Interviewer: The binder covers a mostly helical surface, part hydrophobic and part polar, on a DUF4180 domain-containing protein from Cytophagales.

The target is: MTNHYVHEVNGEQITVFTSKETVIDNPQLFLDIIFNLPTEKIVLYKENLHESFFDLKSGVAGELLQKIVNYSMSLGIVGDFSVYQSKSLRDFIYESNKSNRIVFVSTLEEALDRLSR

The starting 92-residue minibinder is: SEELEKFLRELIELLKYALEQARKLLRDLEGKPVDEVQFIYLRAFVDAVMEDFEERGNGEGGEEAKREIERLYEQFKREHEEAYEEFKRRQQ

Structure prediction before any mutation:
Amino acid sequence: MTNHYVHEVNGEQITVFTSKETVIDNPQLFLDIIFNLPTEKIVLYKENLHESFFDLKSGVAGELLQKIVNYSMSLGIVGDFSVYQSKSLRDFIYESNKSNRIVFVSTLEEALDRLSR
Amino acid sequence: SEELEKFLRELIELLKYALEQARKLLRDLEGKPVDEVQFIYLRAFVDAVMEDFEERGNGEGGEEAKREIERLYEQFKREHEEAYEEFKRRQQ
């Protein structure tokens, strides 16, 4: 049973995680998943992240993003982020989107474009 | 009153938690590639904690909490000045 596929965009190979049932709520599970993926540029869906990721004071986002940085990876998260009302969370997403390292976007096509730049 | 005392203890514990998370992040960064995402997250984390206190408290209590969080953040930068300045050099 395949839970990902590799997509090539602009000469970059990017892994799209396709398991809709997987919900990541801690850094060890995150590491287990990304270490079994073939590339360092990864696309996840918003639903793959437990809602605690989006509760900034939980610390979950910090722990997961630290792993991305530690292993020189890049991450695209695809979903509808307009549902979040917290100013701090919206500011976090806005500031993160100023680079192509960790991006929060509404479509897979945009994630692949941002991560291939 | 016991209610006020309880509120103040909860505020102090949230501030300590925020500082501990910031220290953990910087310690984990030691000797590793530094990315602006960690500082973006830290700023947003502090803001999220302050939003929670503003929702609970009235205006004066909220402003005192904000000043204390900012004081702790600046103390954090001073306590880790070498790491912070190394991060700034890597950003140039």
């Amino acid at each position: 049973m395949t839970n990902h596929y590799v997509h090539e965009v602009n000469g970059e190979q990017i892994t799209v995680f396709t398991s809709k049932e997987t919900v990541i709520d801690n850094p060890q599970l995150f590491l287990d998943i990304i270490f079994n993926l073939p590339t360092e540029k990864i696309v996840l869906y918003k639903e793959n992240l437990h809602e605690s990721f989006f509760d900034l004071k939980s610390g979950v986002a910090g722990e997961l993003l630290q792993k991305i940085v530690n292993y020189s990876m890049s991450l695209g998260i695809v979903g509808d982020f307009s549902v979040y009302q917290s100013k701090s969370l919206r500011d976090f997403i806005y500031e993160s989107n100023k680079s192509n390292r960790i991006v929060f976007v509404s479509t897979l096509e945009e994630a692949l474009d941002r991560l291939s730049r | 009153s016991e209610e006020l005392e309880k509120f103040l203890r909860e505020l102090i514990e949230l501030l300590k938690y925020a500082l501990e998370q910031a220290r953990k992040l910087l310690r984990d960064l030691e000797g590793k590639p530094v990315d602006e995402v960690q500082f973006i997250y830290l700023r947003a984390f502090v803001d999220a904690v302050m939003e929670d206190f503003e929702e609970r408290g009235n205006g004066e209590g909220g402003e005192e909490a904000k000043r204390e969080i900012e004081r702790l953040y600046e103390q954090f930068k001073r306590e880790h000045e070498e790491a912070y300045e190394e991060f700034k050099r890597r950003q140039q």

Designer: The structures are computed, and each effect comes from comparing predicted interfaces, so nothing here is measured.

Interviewer: The first trial changes the binder's Y to R at position 41 and D to L at 52. Y41 hydrogen-bonds to the backbone of target L56 and nestles against L56, A61, G62 and F92; D52 touches target K57. What is the predicted effect?

Designer: Very unfavourable, with no reliable placement of the binder. Arginine probably suits that largely nonpolar patch poorly, though either mutation could be responsible.

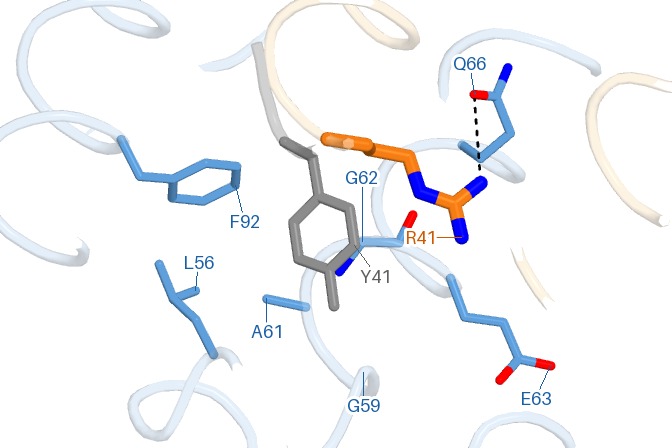
Y to R at 41 near target L56 and F92, with the old side chain gray, the new orange and target residues blue. Dashes in these pictures mark polar contacts in a single prediction; the discussion ignores those that don't recur across predictions.

Interviewer: Next come L to Y at 25, Y to M at 41 and E to P at 51. L25 grazes target Q66, and E51 hydrogen-bonds to target S86 and S88. Beneficial, detrimental or neutral?

Designer: Highly detrimental in the prediction, which finds no dependable complex. Methionine lacks tyrosine's hydroxyl and proline tends to break helices, so both may contribute.

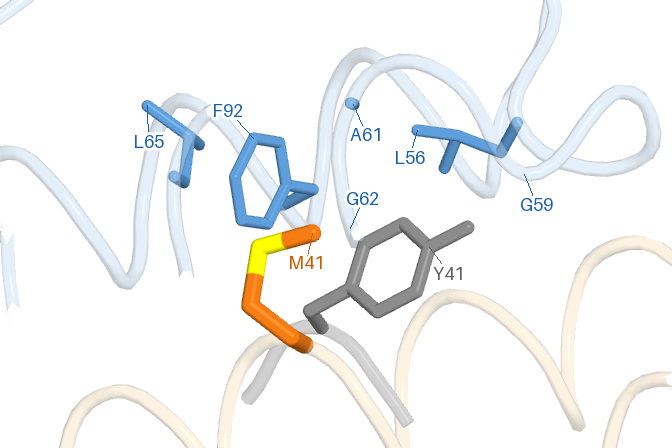
Y to M at 41, beside target L56, L65 and F92.

Interviewer: Take Q to I at 38, touching target V69, and A to S at 48, touching target L56. True or false: predicted affinity rises?

Designer: True, and this becomes the current lead. S48 keeps its contact and I38 only brushes V69, while binder L25 gains target V69 and N70. The fit may shift, but neither mutation can be credited alone.

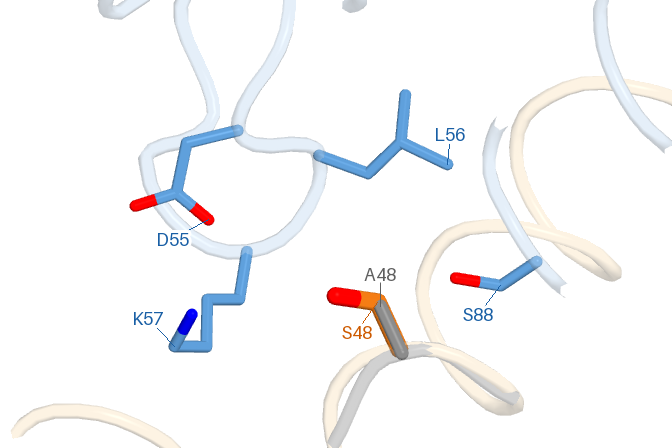
A to S at 48, near target L56, K57 and S88.

Interviewer: Does S to W at 48, against target L56, strengthen binding when paired with V to T at 49, which skims target K57?

Designer: No, modelled binding gets far weaker, and the placement is uncertain. Tryptophan is probably too large there.

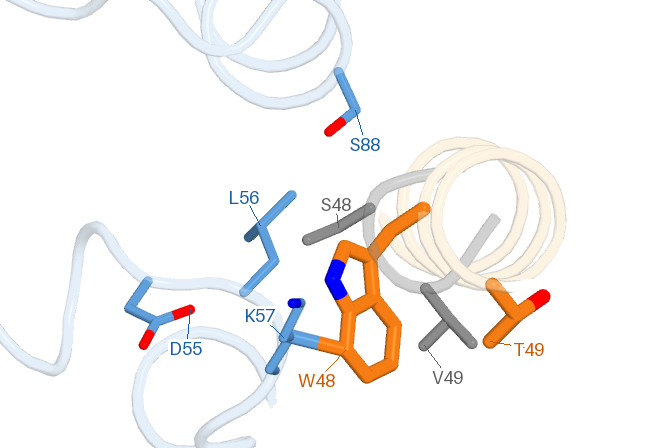
S to W at 48 and V to T at 49, near target L56 and K57.

Interviewer: Now Q to H at 21 and F to M at 45. Q21 grazes target Q66; F45 rests on target L56 and K57. Is this variant predicted to bind more strongly?

Designer: Yes, much more strongly, making it the current lead. M45 keeps both contacts, while H21 has no lasting one. Binder L14 gains target K57 and I38 gains target L65, though binder Y17 and L25 lose contacts. Flexible methionine may fit better than the ring, but its effect isn't isolated.

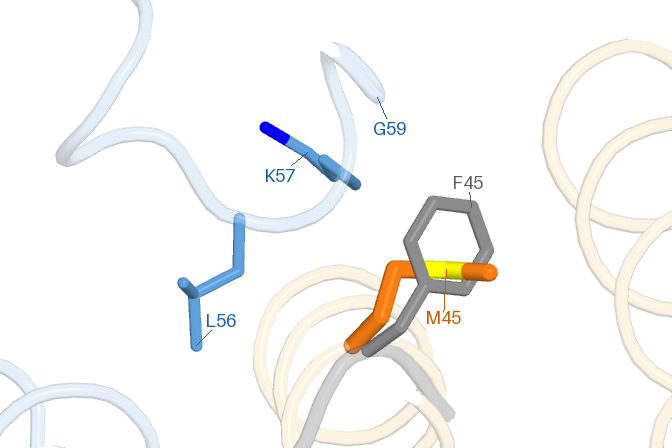
F to M at 45, beside target L56, K57 and G59.

Interviewer: How about E to Y at 10 and I to Q at 38? E10 has no steady contact; I38 lies against target L65, Q66 and V69.

Designer: Predicted binding suffers greatly. Y10 stays unengaged. Q38 hydrogen-bonds to target Q66, but both it and binder Y41 lose target L65, perhaps loosening the hydrophobic packing.

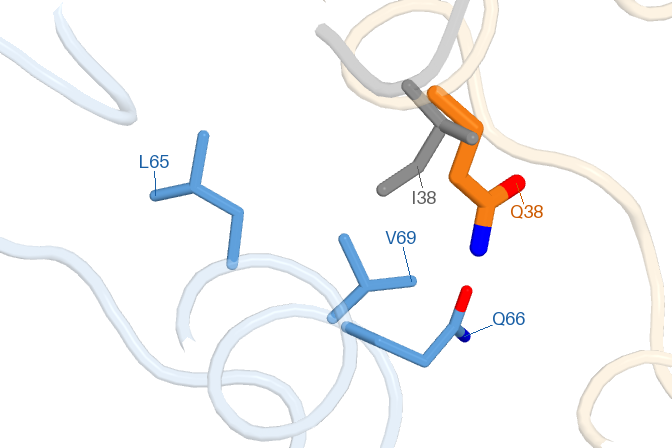
I to Q at 38, near target L65, Q66 and V69.

Interviewer: I to Q at 38 recurs, with R to E at 27 and D to H at 47. R27 has no steady contact; D47 brushes target S88. Which label fits?

Designer: Beneficial, by prediction, and all three enter the current lead. Q38 keeps only target V69, E27 and H47 add no contacts, and binder S48 gains target K57. The contacts don't explain the gain well; glutamine's effect at 38 may depend on its company.

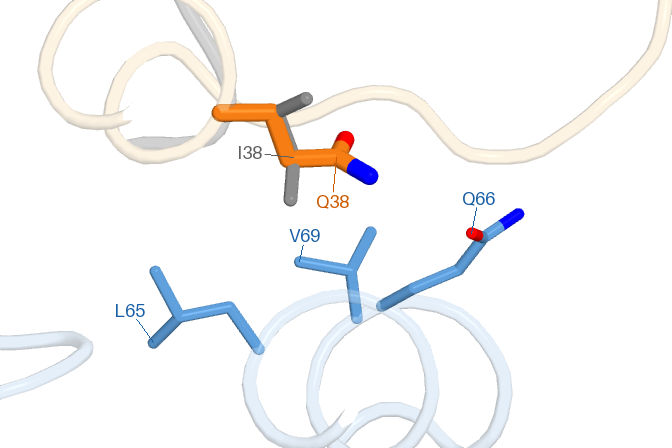
I to Q at 38, with target L65, Q66 and V69.

Interviewer: Consider S to D at 48, against target K57, and E to A at 51, which bonds to target S86 and S88. Is it true that affinity goes up?

Designer: No, computed affinity stays about level, so the current lead stands. A51 loses those bonds, while D48 touches target S88 and forms a salt bridge with K57, close to the target's like-charged D55. Gains may offset losses.

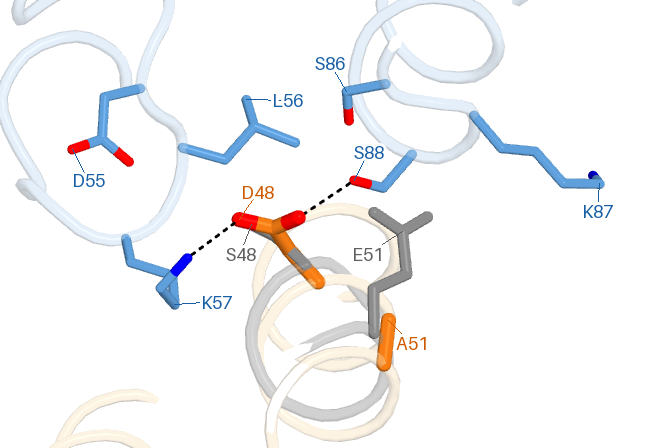
S to D at 48 and E to A at 51, near target D55, K57 and S88.

Interviewer: Does E to A at 51 strengthen binding alongside L to K at 14 and V to I at 49? L14 and V49 both touch target K57.

Designer: No, predicted binding is far weaker, and the binder sits differently. K14 and I49 disengage, and A51 bonds to target S88 through its backbone. The new lysine may repel K57.

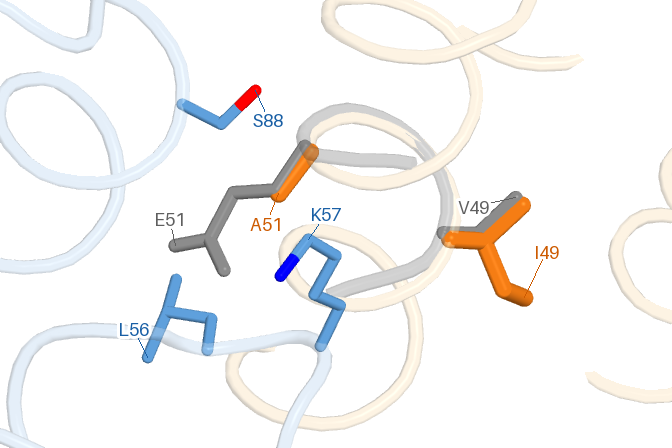
E to A at 51 and V to I at 49 near target K57 and S88, with the old binder laid onto the new pose.

Interviewer: Next, D to N at 35 and Y to L at 41. D35 touches target V69 and pairs with target R101; Y41 bonds to target L56. Is stronger binding predicted?

Designer: No, it appears much weaker. N35 loses the salt bridge, and L41 keeps most of the packing but loses L56 and its hydrogen bond. Hydrophobic contact alone seems insufficient.

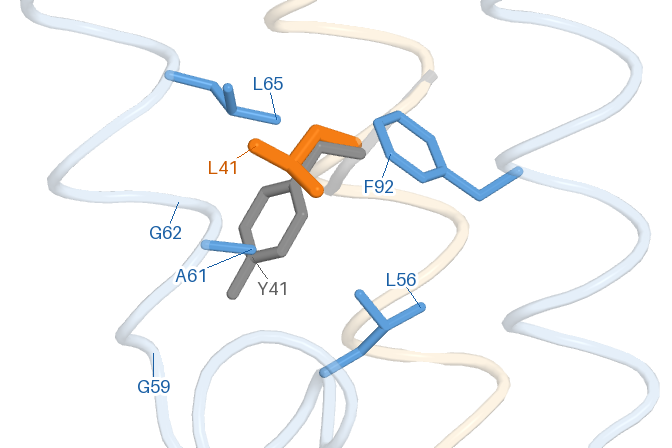
Y to L at 41, among target L56, L65 and F92.

Interviewer: Characterise H to R at 47, which grazes target S88, with S to E at 48, which touches target K57.

Designer: Strongly unfavourable as modelled, with no trustworthy arrangement. Glutamate may be too long here, or be repelled by target D55.

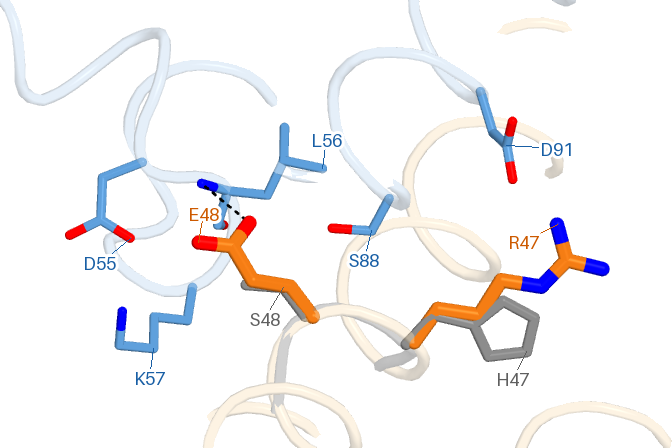
S to E at 48 and H to R at 47, near target D55, K57 and D91.

Interviewer: Choose a label for Q to F at 38, M to R at 45 and E to Q at 51. On the target, Q38 touches V69, M45 meets L56 and K57, and E51 bonds to S86 and S88.

Designer: Severely detrimental in the prediction, which cannot place the binder reliably. Arginine beside the target's positive K57 is one plausible cause.

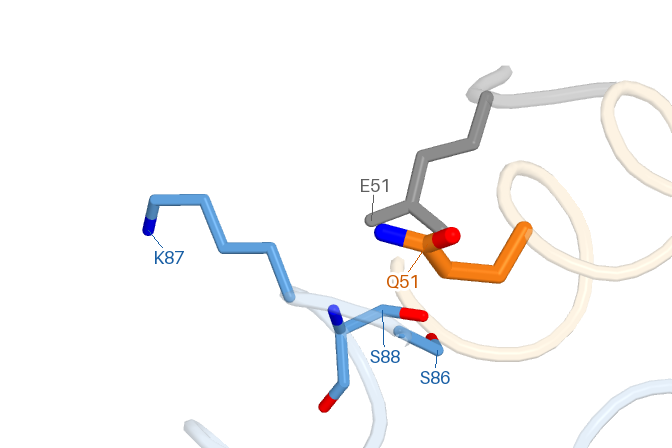
E to Q at 51 near target S86 and S88, with the variant laid onto the earlier design's pose.

Interviewer: Now K to H at 24, M to Q at 45 and S to L at 48. K24 has no steady contact; M45 and S48 both touch target K57. True or false: affinity improves?

Designer: False; expected affinity falls steeply, and no convincing complex emerges. Glutamine may pack poorly against target L56, and leucine may crowd the interface.

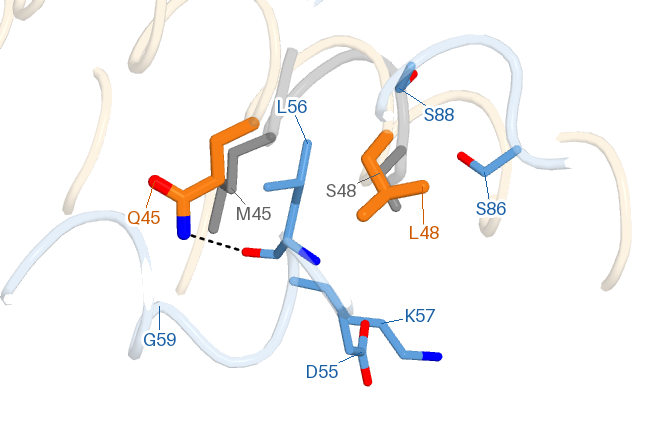
S to L at 48 and M to Q at 45, near target L56 and K57.

Interviewer: I40 leans on target F92 and E95, and E51 holds the two target serines. Does I to V at 40 with E to S at 51 strengthen binding?

Designer: No, modelled binding weakens greatly. V40 keeps both neighbours, but S51 has no steady contact, probably being too short to reach.

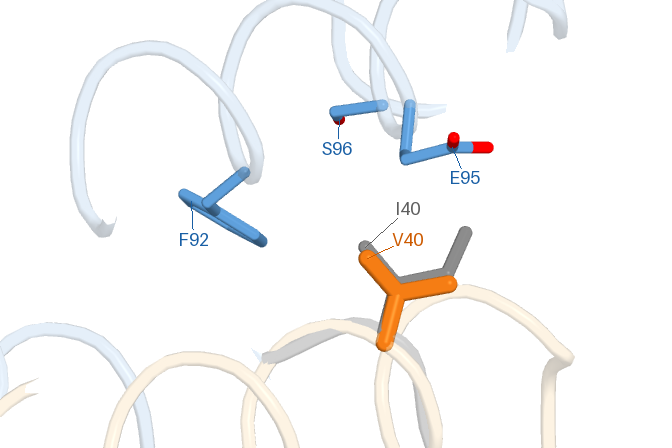
I to V at 40, beside target F92, E95 and S96.

Interviewer: Is tighter binding predicted for L to A at 14, S to V at 48 and E to H at 51? L14 and S48 touch target K57; E51 bonds to the serines.

Designer: No, it appears far weaker. V48 meets target L56 and K57, but A14 and H51 lose their contacts, which likely outweighs that packing.

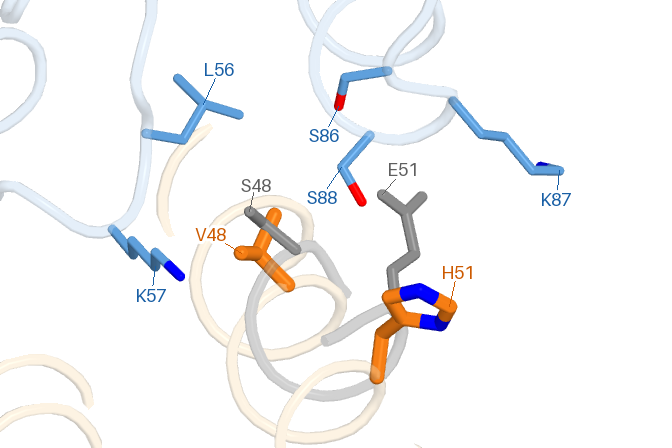
S to V at 48 and E to H at 51, near target K57, S86 and S88.

Interviewer: What is the effect of A to M at 18, which has no steady contact, with S to D at 48, against target K57?

Designer: Unfavourable: predicted binding suffers. M18 stays unengaged. D48 forms a salt bridge with target K57 and a hydrogen bond with S88, but sits near D55, and binder E51 loses hydrogen bonds to S86 and S88. The binder's two acids may compete, which would fit the neutral result when E51 is absent.

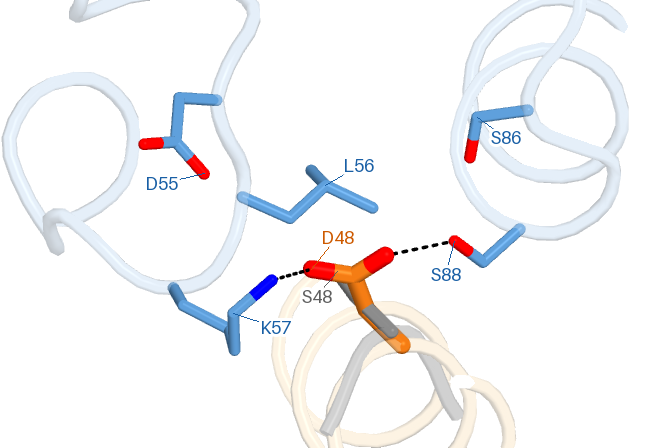
S to D at 48, near target D55, K57 and S88.

Interviewer: Which design comes out best?

Designer: The lead from trial seven, predicted to bind far better than the start. It carries H21, E27, M45, H47 and S48, with position 38 back to glutamine.

Its sequence is: SEELEKFLRELIELLKYALEHARKLLEDLEGKPVDEVQFIYLRAMVHSVMEDFEERGNGEGGEEAKREIERLYEQFKREHEEAYEEFKRRQQ

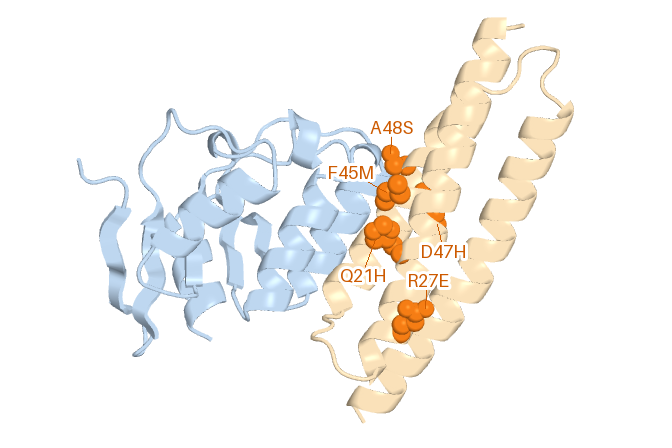
The final complex, target pale blue and binder pale orange, with side chains that differ from the start as orange spheres.

Interviewer: So what does this target want from a binder?

Designer: Mutations always come in groups here, so individual preferences are inferences. The predictions favor an interface carried by the binder's second helix. Tyrosine at 41 covers the patch around target L65 and F92 while bonding to the L56 backbone, I40 and A44 add nonpolar contact with target F92, and flexible methionine at 45 lies on target L56 and K57. Acids flank this centre: D35 at target R101, D52 at target K57, and E51 at target S86 and S88. Position 48 does best small and uncharged.

They disfavor replacing Y41, adding bulk at 48, putting positive charge beside target K57, and giving up E51's hydrogen bonds without compensation.